# A nanobody against bacterial ribonuclease VapC

Target sequence: MTWLLDGNVLLALQIDSHIHHDRVHRWFGQLKKDRFATCAITQGTLIRMHMRTAVDTSSVAAWTALEQIIQHPKHEWWGNDLSYLEVPHRHLQGSGQVTDAWLAELARRYGGKLATMDSGLSTLHQDVAKLIPL

Starting nanobody, numbered sequentially along the chain: DVQLVESGGGLVQAGGSLRLSCAASGFTFSDYVMYWGRQAPGKGREWVSGIAPDGDATAYASSVKGRFTISRDNAKNTLYLQMNNLKPEDTALYYCARESTPYGPLEIGYWGQGTQVTVSS

This is the structural model for those sequences.
């Protein structure tokens, strides 16, 4: 199984002081033989949020955090040309759900899952989105 | 105590090969992602390669892909780096390293003392 990690999961994993660090770290340690993935959007979210919320907000620190994730041997890069026109959208209720729907569709196309801490995302996309337990 | 001891470095001509070994002790070797890194004279540390705990996945820096092969023998608690088609720019002190937590995110917590590889033109 390969898990696409949403940007907030990546952030929590890389920042020791993040309120969800222990939650995500514990879940990640339980994956064993499973693999994990990033895509351009989730990597971009990690970088942007690291520069806003980390102890060290420099770009050097943010790109270092990204490098550490990408160098993991179980990491997969999920590149694609998925247009938003191809994303199922009938159930979207607000503009804040648009990126989540795209990430969920990416996970479907790779035959994987989307790991999230957002219960709304996991409820809306139950086929592929899984809530990381507390 | 965690100990990582590298060996197998030496002087080799360009185009040659070397096999580095890293003997690990003080921890359950098969639970950890292991890495090779290197430091050339006057430069910072460079990540070279990594291998998953059970050996089923590997990753390489673009500068060494196709020439270097990382492997592990969990029964012998030993990490290896087979280096082929060596170039003068591969000259460096080579370190093995262990991630800080088992099956966790990449943070290198332990390094060995290193073994010197010198590639003559």
């Amino acid at each position: 199984m390969t898990w696409l990690l949403d940007g907030n999961v990546l952030l929590a994993l890389q920042i020791d002081s993040h309120i969800h660090h222990d939650r995500v770290h514990r879940w990640f340690g339980q994956l064993k033989k499973d693999r994990f993935a990033t895509c351009a959007i989730t990597q971009g979210t990690l970088i942007r949020m690291h520069m806003r919320t980390a102890v060290d907000t420099s770009s050097v620190a943010a790109w270092t955090a990204l490098e550490q994730i990408i160098q993991h041997p179980k990491h997969e890069w999920w590149g694609n040309d998925l247009s938003y026109l191809e994303v199922p959208h009938r159930h979207l209720q607000g503009s804040g759900q648009v990126t989540d729907a795209w990430l969920a569709e990416l996970a479907r196309r790779y035959g994987g899952k989307l790991a999230t801490m957002d219960s709304g995302l996991s409820t809306l996309h139950q086929d592929v989105a899984k809530l990381i337990p507390l | 105590d965690v100990q990582l001891v590298e060996s197998g470095g030496g002087l080799v001509q360009a185009g040659g090969s070397l096999r580095l070994s890293c003997a690990a002790s003080g921890f359950t070797f098969s639970d950890y992602v292991m890495y090779w890194g290197r430091q050339a004279p006057g430069k910072g540390r460079e990540w070279v390669s990594g291998i998953a705990p059970d050996g089923d996945a590997t990753a390489y820096a673009s500068s060494v892909k196709g020439r270097f092969t990382i492997s592990r023998d969990n029964a012998k608690n030993t990490l290896y780096l087979q280096m082929n088609n060596l170039k003068p720019e591969d000259t460096a002190l080579y370190y093995c390293a262990r991630e800080s937590t088992p099956y966790g995110p990449l943070e290198i917590g332990y390094w060995g003392q290193g073994t010197q590889v010198t590639v003559s033109s």

All structures and binding effects described here are computed predictions, not laboratory measurements.

## CDR2 and the target loop at Pro73

Q: P53A replaces a proline in the binder's CDR2 that has no consistent contact with the target. Would ordering this variant give me a better binder than I have now?

A: Yes, a better binder is predicted, and P53A enters the parent sequence, the best design so far, on which each new variant is built. Ala53 has no consistent contact either, so contacts do not explain the gain. Removing proline's ring may let the loop settle differently.

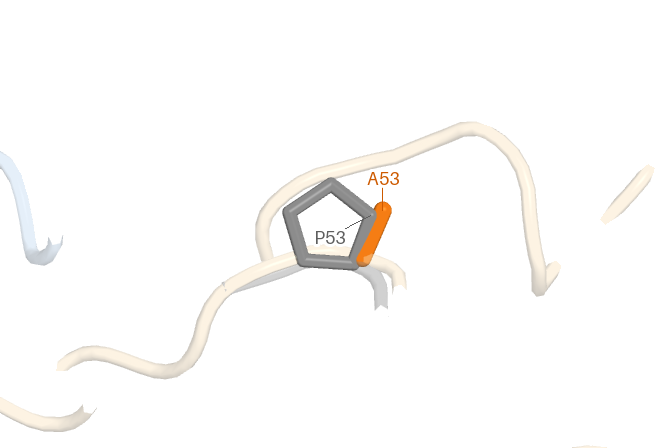
P53A is shown with the old side chain in gray and the new in orange; target residues, blue in close-ups, are too distant to appear here. Only one of the repeated predictions is pictured each time, with dashes for its possible hydrogen bonds; some don't hold up in repeat predictions, and the text doesn't count them.

Q: A57G removes the CDR2 methyl group that rests against the target's Pro73. Is binding increased, decreased, or unchanged?

A: Essentially unchanged in the prediction, so Ala57 stays. Gly57 only grazes target Arg35 and Pro73. Meanwhile, binder Asp54 gains a salt bridge to Lys74, and binder Asp56 gains a salt bridge and a backbone hydrogen bond to Arg35. These polar contacts may offset the lost packing.

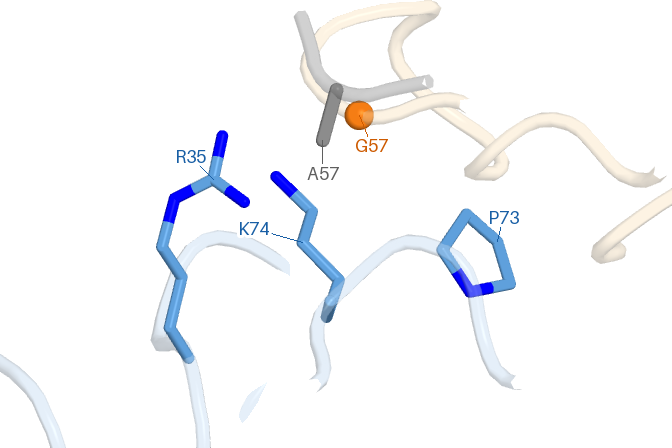
A57G is shown with target Arg35, Pro73 and Lys74.

Q: A57T exchanges the same alanine, lying against target Pro73, for threonine. What happens to binding?

A: Predicted binding deteriorates sharply, and the mutation is dropped. No reliable bound arrangement emerges, so there are no new contacts to inspect. Threonine branches close to the backbone and may be too wide for this spot.

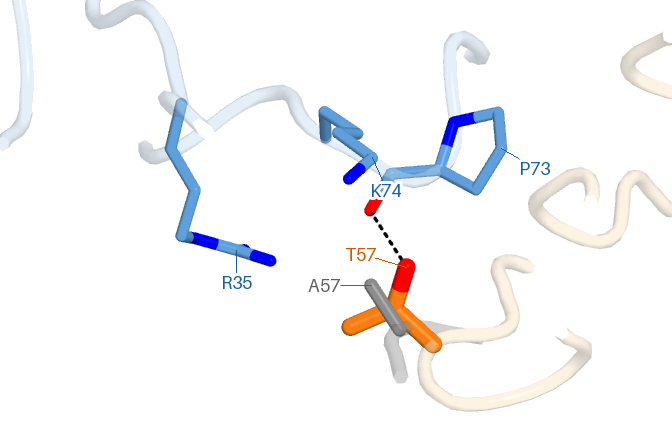
A57T is shown beside target Arg35, Pro73 and Lys74.

Q: A52H puts histidine in place of a CDR2 alanine that leans on the target's Lys74. Does binding go up, go down, or stay flat?

A: Down, by a large predicted margin, so Ala52 stays. The variant cannot be placed on the target with confidence. A plausible reason is that an imidazole ring does not fit where a methyl group meets the lysine.

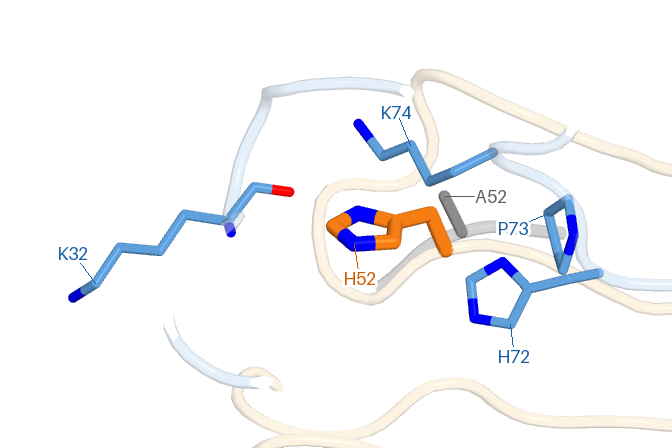
A52H is shown with target Lys32, His72, Pro73 and Lys74.

## CDR3 and the edge of CDR2

Q: Y103S trades a CDR3 tyrosine for the much smaller serine. In the parent sequence, the tyrosine only brushes the target's helical His25 and Phe28. Is the mutation harmful or helpful?

A: Neither, according to the prediction, and Tyr103 is retained. Ser103 settles against target Gly29. The aromatic ring apparently adds little that a small polar side chain cannot supply.

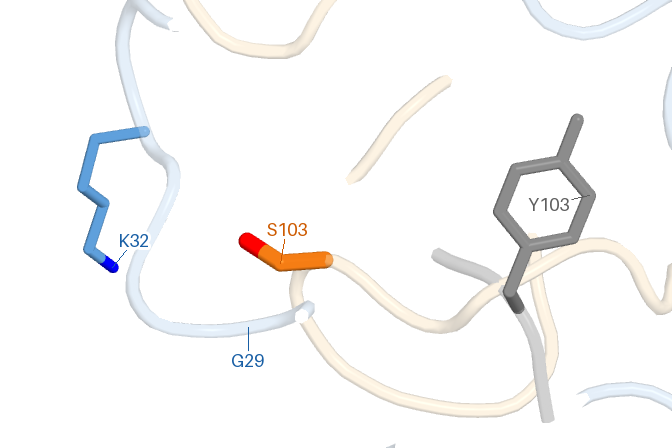
Y103S is shown with target Gly29 and Lys32, the old binder overlaid on the new pose.

Q: T58L replaces a CDR2 threonine, in marginal contact with target Pro73, with hydrophobic leucine. Is this a gain, a loss, or neutral for binding?

A: Neutral, as modelled, so the parent sequence stands. Leu58 still only skims Pro73, although the binder's neighboring Ala59 now rests against it. The extra hydrocarbon probably finds little target surface to cover.

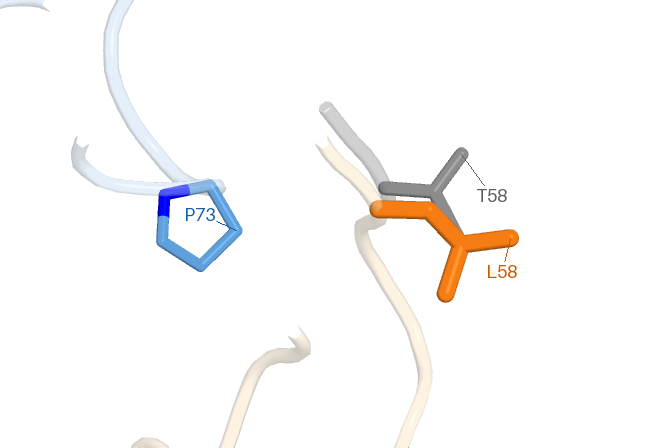
T58L is shown next to target Pro73.

Q: Y103T substitutes threonine for the CDR3 tyrosine that lightly touches target His25 and Phe28. Would ordering it give me a better binder?

A: No, an equivalent binder is expected, and it is not kept. Thr103 sits against target Gly29, as serine does, while binder Thr101 loses its hydrogen bond to His25. That bond may be worth little, or the new packing may compensate.

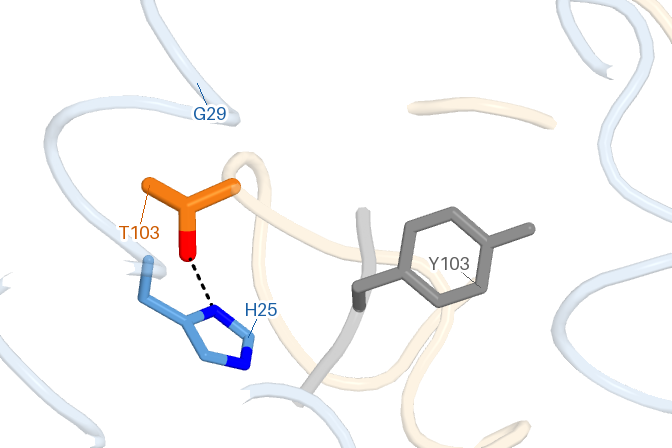
Y103T is shown with target His25 and Gly29, the old binder overlaid on the new pose.

Q: E107R reverses a charge in CDR3. Glu107 has no stable target contact in the parent sequence, though in the starting design it lies near the target's similarly negative Asp16. Is binding increased, decreased, or unchanged?

A: Increased, the prediction says, and E107R joins P53A in the parent sequence. Arg107 forms a salt bridge with target Asp16, hydrogen bonds to the backbone of Gln14 and lies against Gln68. Elsewhere, binder Val33 meets target His72, binder Leu106 reaches Phe28, and binder Pro105 gains a backbone hydrogen bond to Gln14. A long, positive side chain likely turns repulsion into attraction and helps seat the rest of CDR3.

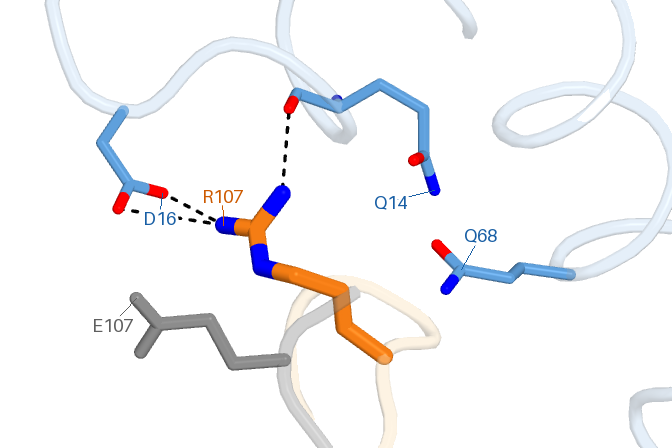
E107R is shown with target Gln14, Asp16 and Gln68, the old binder overlaid on the new pose.

## CDR1 and CDR2 around target Pro73

Q: G50V adds a branched side chain to a CDR2 glycine that just reaches target Pro73. What happens to binding when the binder carries it?

A: Binding is predicted to deteriorate severely, so Gly50 remains. The variant has no trustworthy pose on the target. Glycine's lack of a side chain may be what lets Pro73 come close, in which case valine would obstruct it.

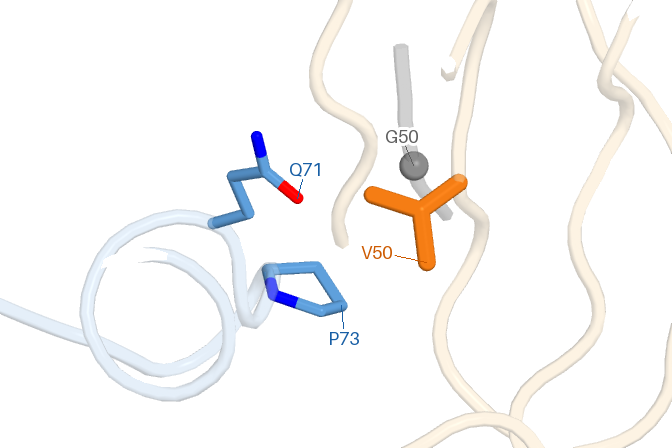
G50V is shown with target Gln71 and Pro73.

Q: T58K places a positive charge where CDR2's threonine grazes target Pro73. Is the effect on binding up, down, or flat?

A: Flat, as computed, and Thr58 stays. Lys58 makes the same glancing contact. Since threonine, leucine and lysine all fare alike, this side chain probably lies outside the closely fitted part of the interface.

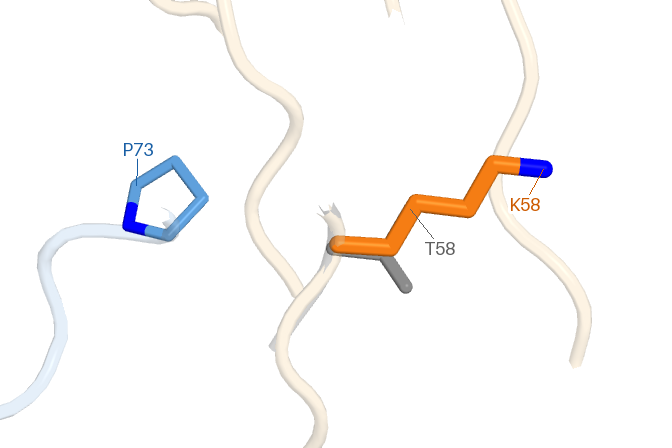
T58K is shown beside target Pro73.

Q: Y35R changes the binder's Tyr35, a CDR1 residue lying against target Pro73, to arginine. Is it harmful or helpful?

A: Neither, going by the prediction, so it is not carried forward. The new arginine hydrogen bonds to the backbone of target Gln68 in place of the Pro73 contact. This looks like an even exchange of nonpolar packing for a polar bond.

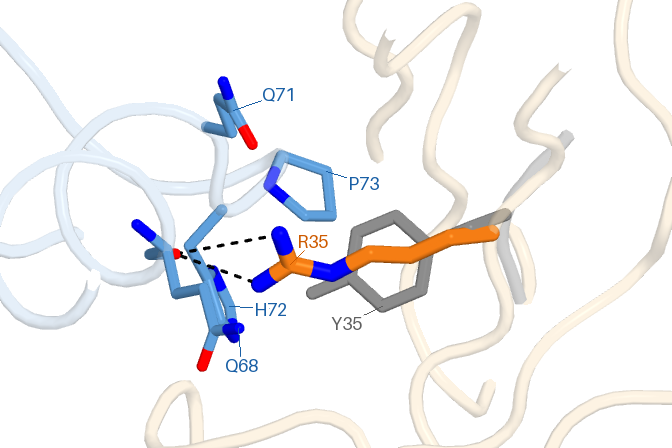
The binder's Y35R is shown with target Gln68, Gln71, His72 and Pro73.

Q: I51L moves the branch point of a CDR2 isoleucine that has only slight contact with target Pro73. Is the variant a gain, a loss, or neutral?

A: Neutral for predicted binding, and Ile51 is retained. Leu51 touches Pro73 just as lightly, and binder Pro105 picks up packing against target Gln14 without evident benefit. An aliphatic side chain of equal size seems to serve equally well.

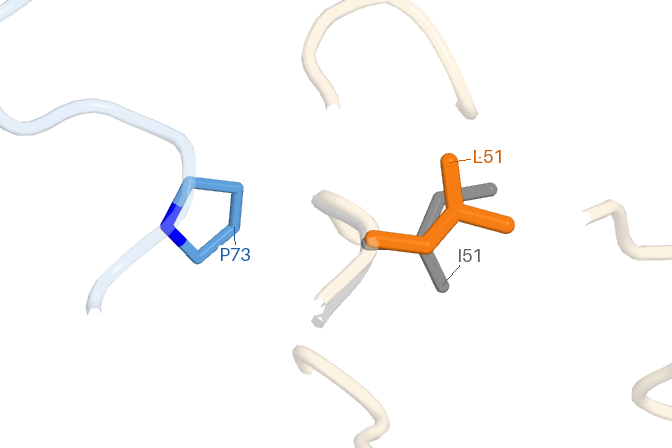
I51L is shown near target Pro73.

## The CDR2 and CDR3 contact surfaces

Q: A57L enlarges the CDR2 alanine that now rests on both Pro73 and Lys74 of the target. Would ordering it give me a better binder?

A: No, a worse binder is predicted, and Ala57 stays. Leu57 keeps both contacts and also reaches target Arg35, but binder Asp56 loses its salt bridge to Lys74. The added bulk may disturb that charge pair. With glycine tolerated and threonine strongly disfavored, position 57 appears to need a small residue.

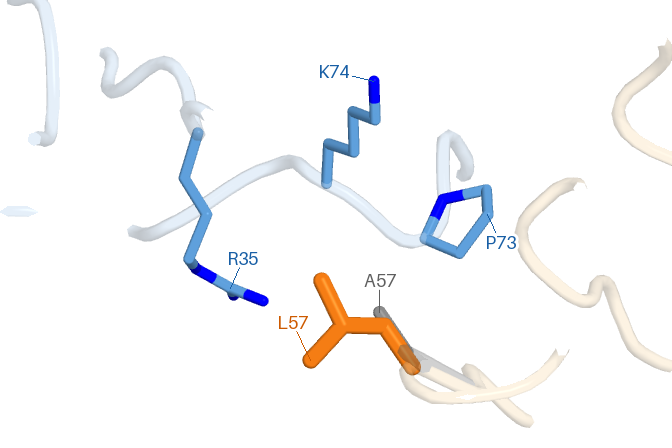
A57L is shown with target Arg35, Pro73 and Lys74.

Q: Y103T is now made in the parent sequence containing Arg107, where CDR3's Tyr103 lies against target Gly29. Is binding increased, decreased, or unchanged?

A: Unchanged, as modelled, so the tyrosine remains. Thr103 preserves the Gly29 contact. Similar results in both backgrounds suggest that this contact does not need a large side chain.

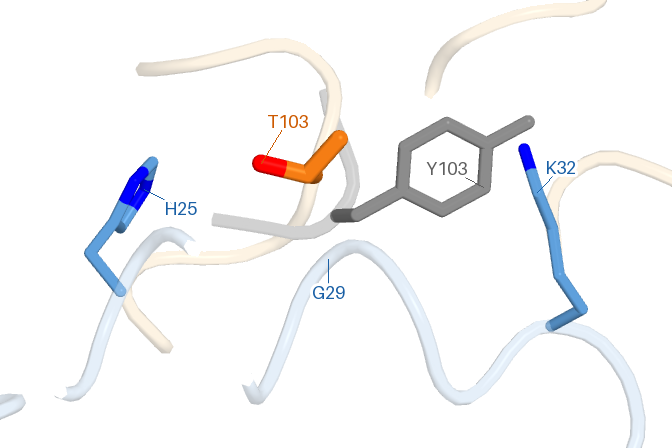
Y103T is shown with target His25, Gly29 and Lys32.

Q: G50L introduces leucine at the CDR2 glycine that skims target Pro73. What happens to binding?

A: Predicted binding falls steeply, and the variant is set aside. As with valine, no dependable complex emerges. Moving the branch farther from the backbone does not help, which suggests that side-chain bulk itself is the problem.

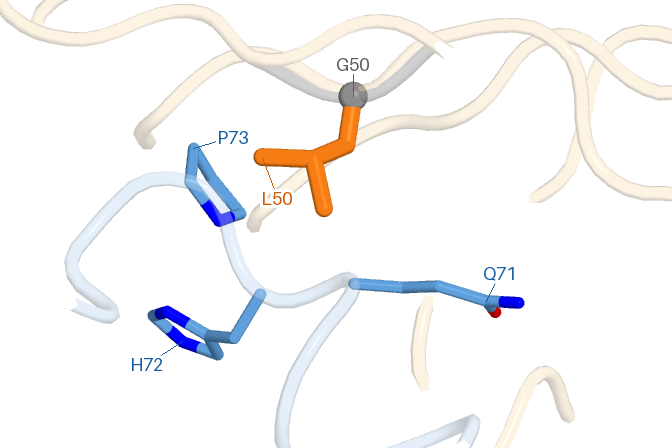
G50L is shown overlaid on the earlier design's pose, with target Gln71, His72 and Pro73.

Q: I51F puts an aromatic ring at the CDR2 isoleucine that brushes target Pro73. Does binding go up, go down, or stay flat?

A: Down in the prediction, so Ile51 stays. Phe51 still hardly meets Pro73, but its neighbors' contacts shift. Target Lys74 exchanges its salt bridge with binder Asp56 for one with Asp54 and loses its packing with binder Ala57, while binder Ala52 gains contact with Pro73. Given that leucine is tolerated, the larger ring probably distorts CDR2.

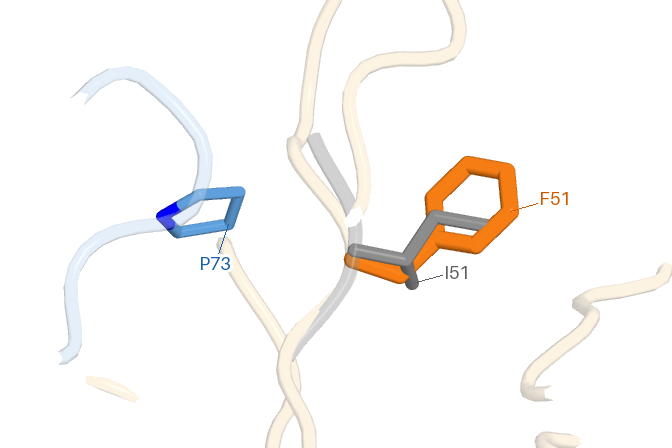
I51F is shown beside target Pro73.

Q: L106I swaps a CDR3 leucine for its isomer. Leu106 nestles in a largely hydrophobic target patch formed by Leu13, Phe28, Phe36, Ile69 and His72. Is the mutation harmful or helpful?

A: Helpful, the prediction indicates, and it enters the parent sequence. Ile106 contacts the same patch and makes a backbone hydrogen bond to target Gln14, while binder Pro105 loses its own. Binder Gly104 also gains a backbone hydrogen bond to target His25. Isoleucine's branching near the main chain may favor a loop shape that aligns these bonds while preserving the packing.

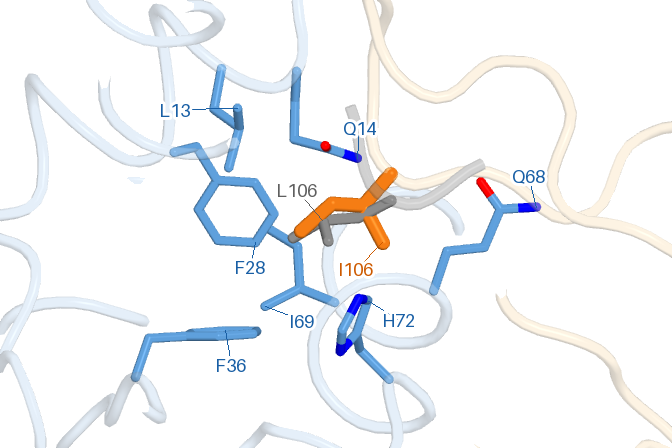
L106I is shown with target Leu13, Gln14, Phe28, Phe36, Gln68, Ile69 and His72.

## The whole interface

The best design overall carries P53A/L106I/E107R: DVQLVESGGGLVQAGGSLRLSCAASGFTFSDYVMYWGRQAPGKGREWVSGIAADGDATAYASSVKGRFTISRDNAKNTLYLQMNNLKPEDTALYYCARESTPYGPIRIGYWGQGTQVTVSS

It is predicted to bind far better than the starting nanobody, though confidence in its modelled interface is moderate.

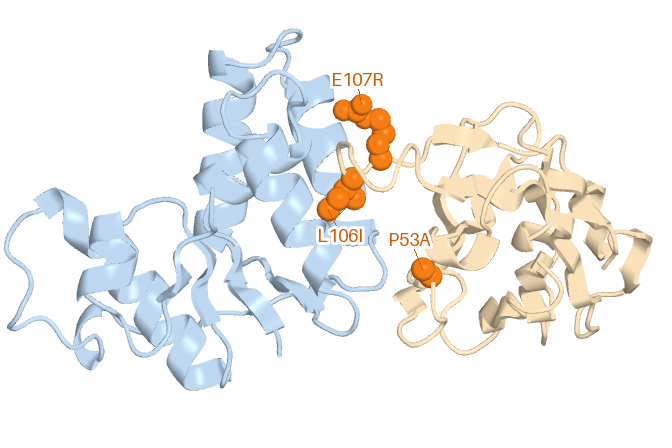
The final complex is shown with the target in pale blue, the binder in pale orange and the P53A/L106I/E107R side chains as orange spheres.

In CDR3, the predictions favor a hydrophobic anchor at 106, isoleucine over leucine, against target Leu13, Phe28, Phe36, Ile69 and His72. Backbone hydrogen bonds support it, from binder residues 103 and 104 to His25 and from 106 to Gln14, while binder Pro105 rests on Gln14 and His21. Arginine is preferred to glutamate at 107, plausibly because of target Asp16, although that salt bridge is not among the final complex's consistent contacts.

Around target residues 71 to 74, the favored binder packs with Val33, framework Trp47 and the small Ala52 and Ala57. Its acidic Asp54 and Asp56 pair with target Lys33 and Lys74, respectively, and alanine is preferred to proline at 53. Binder positions 35, 58 and 103 accept the mutations tried without benefit. The predictions favor keeping CDR2 compact, which means retaining glycine at 50 and avoiding phenylalanine at 51, histidine at 52, and threonine or leucine at 57.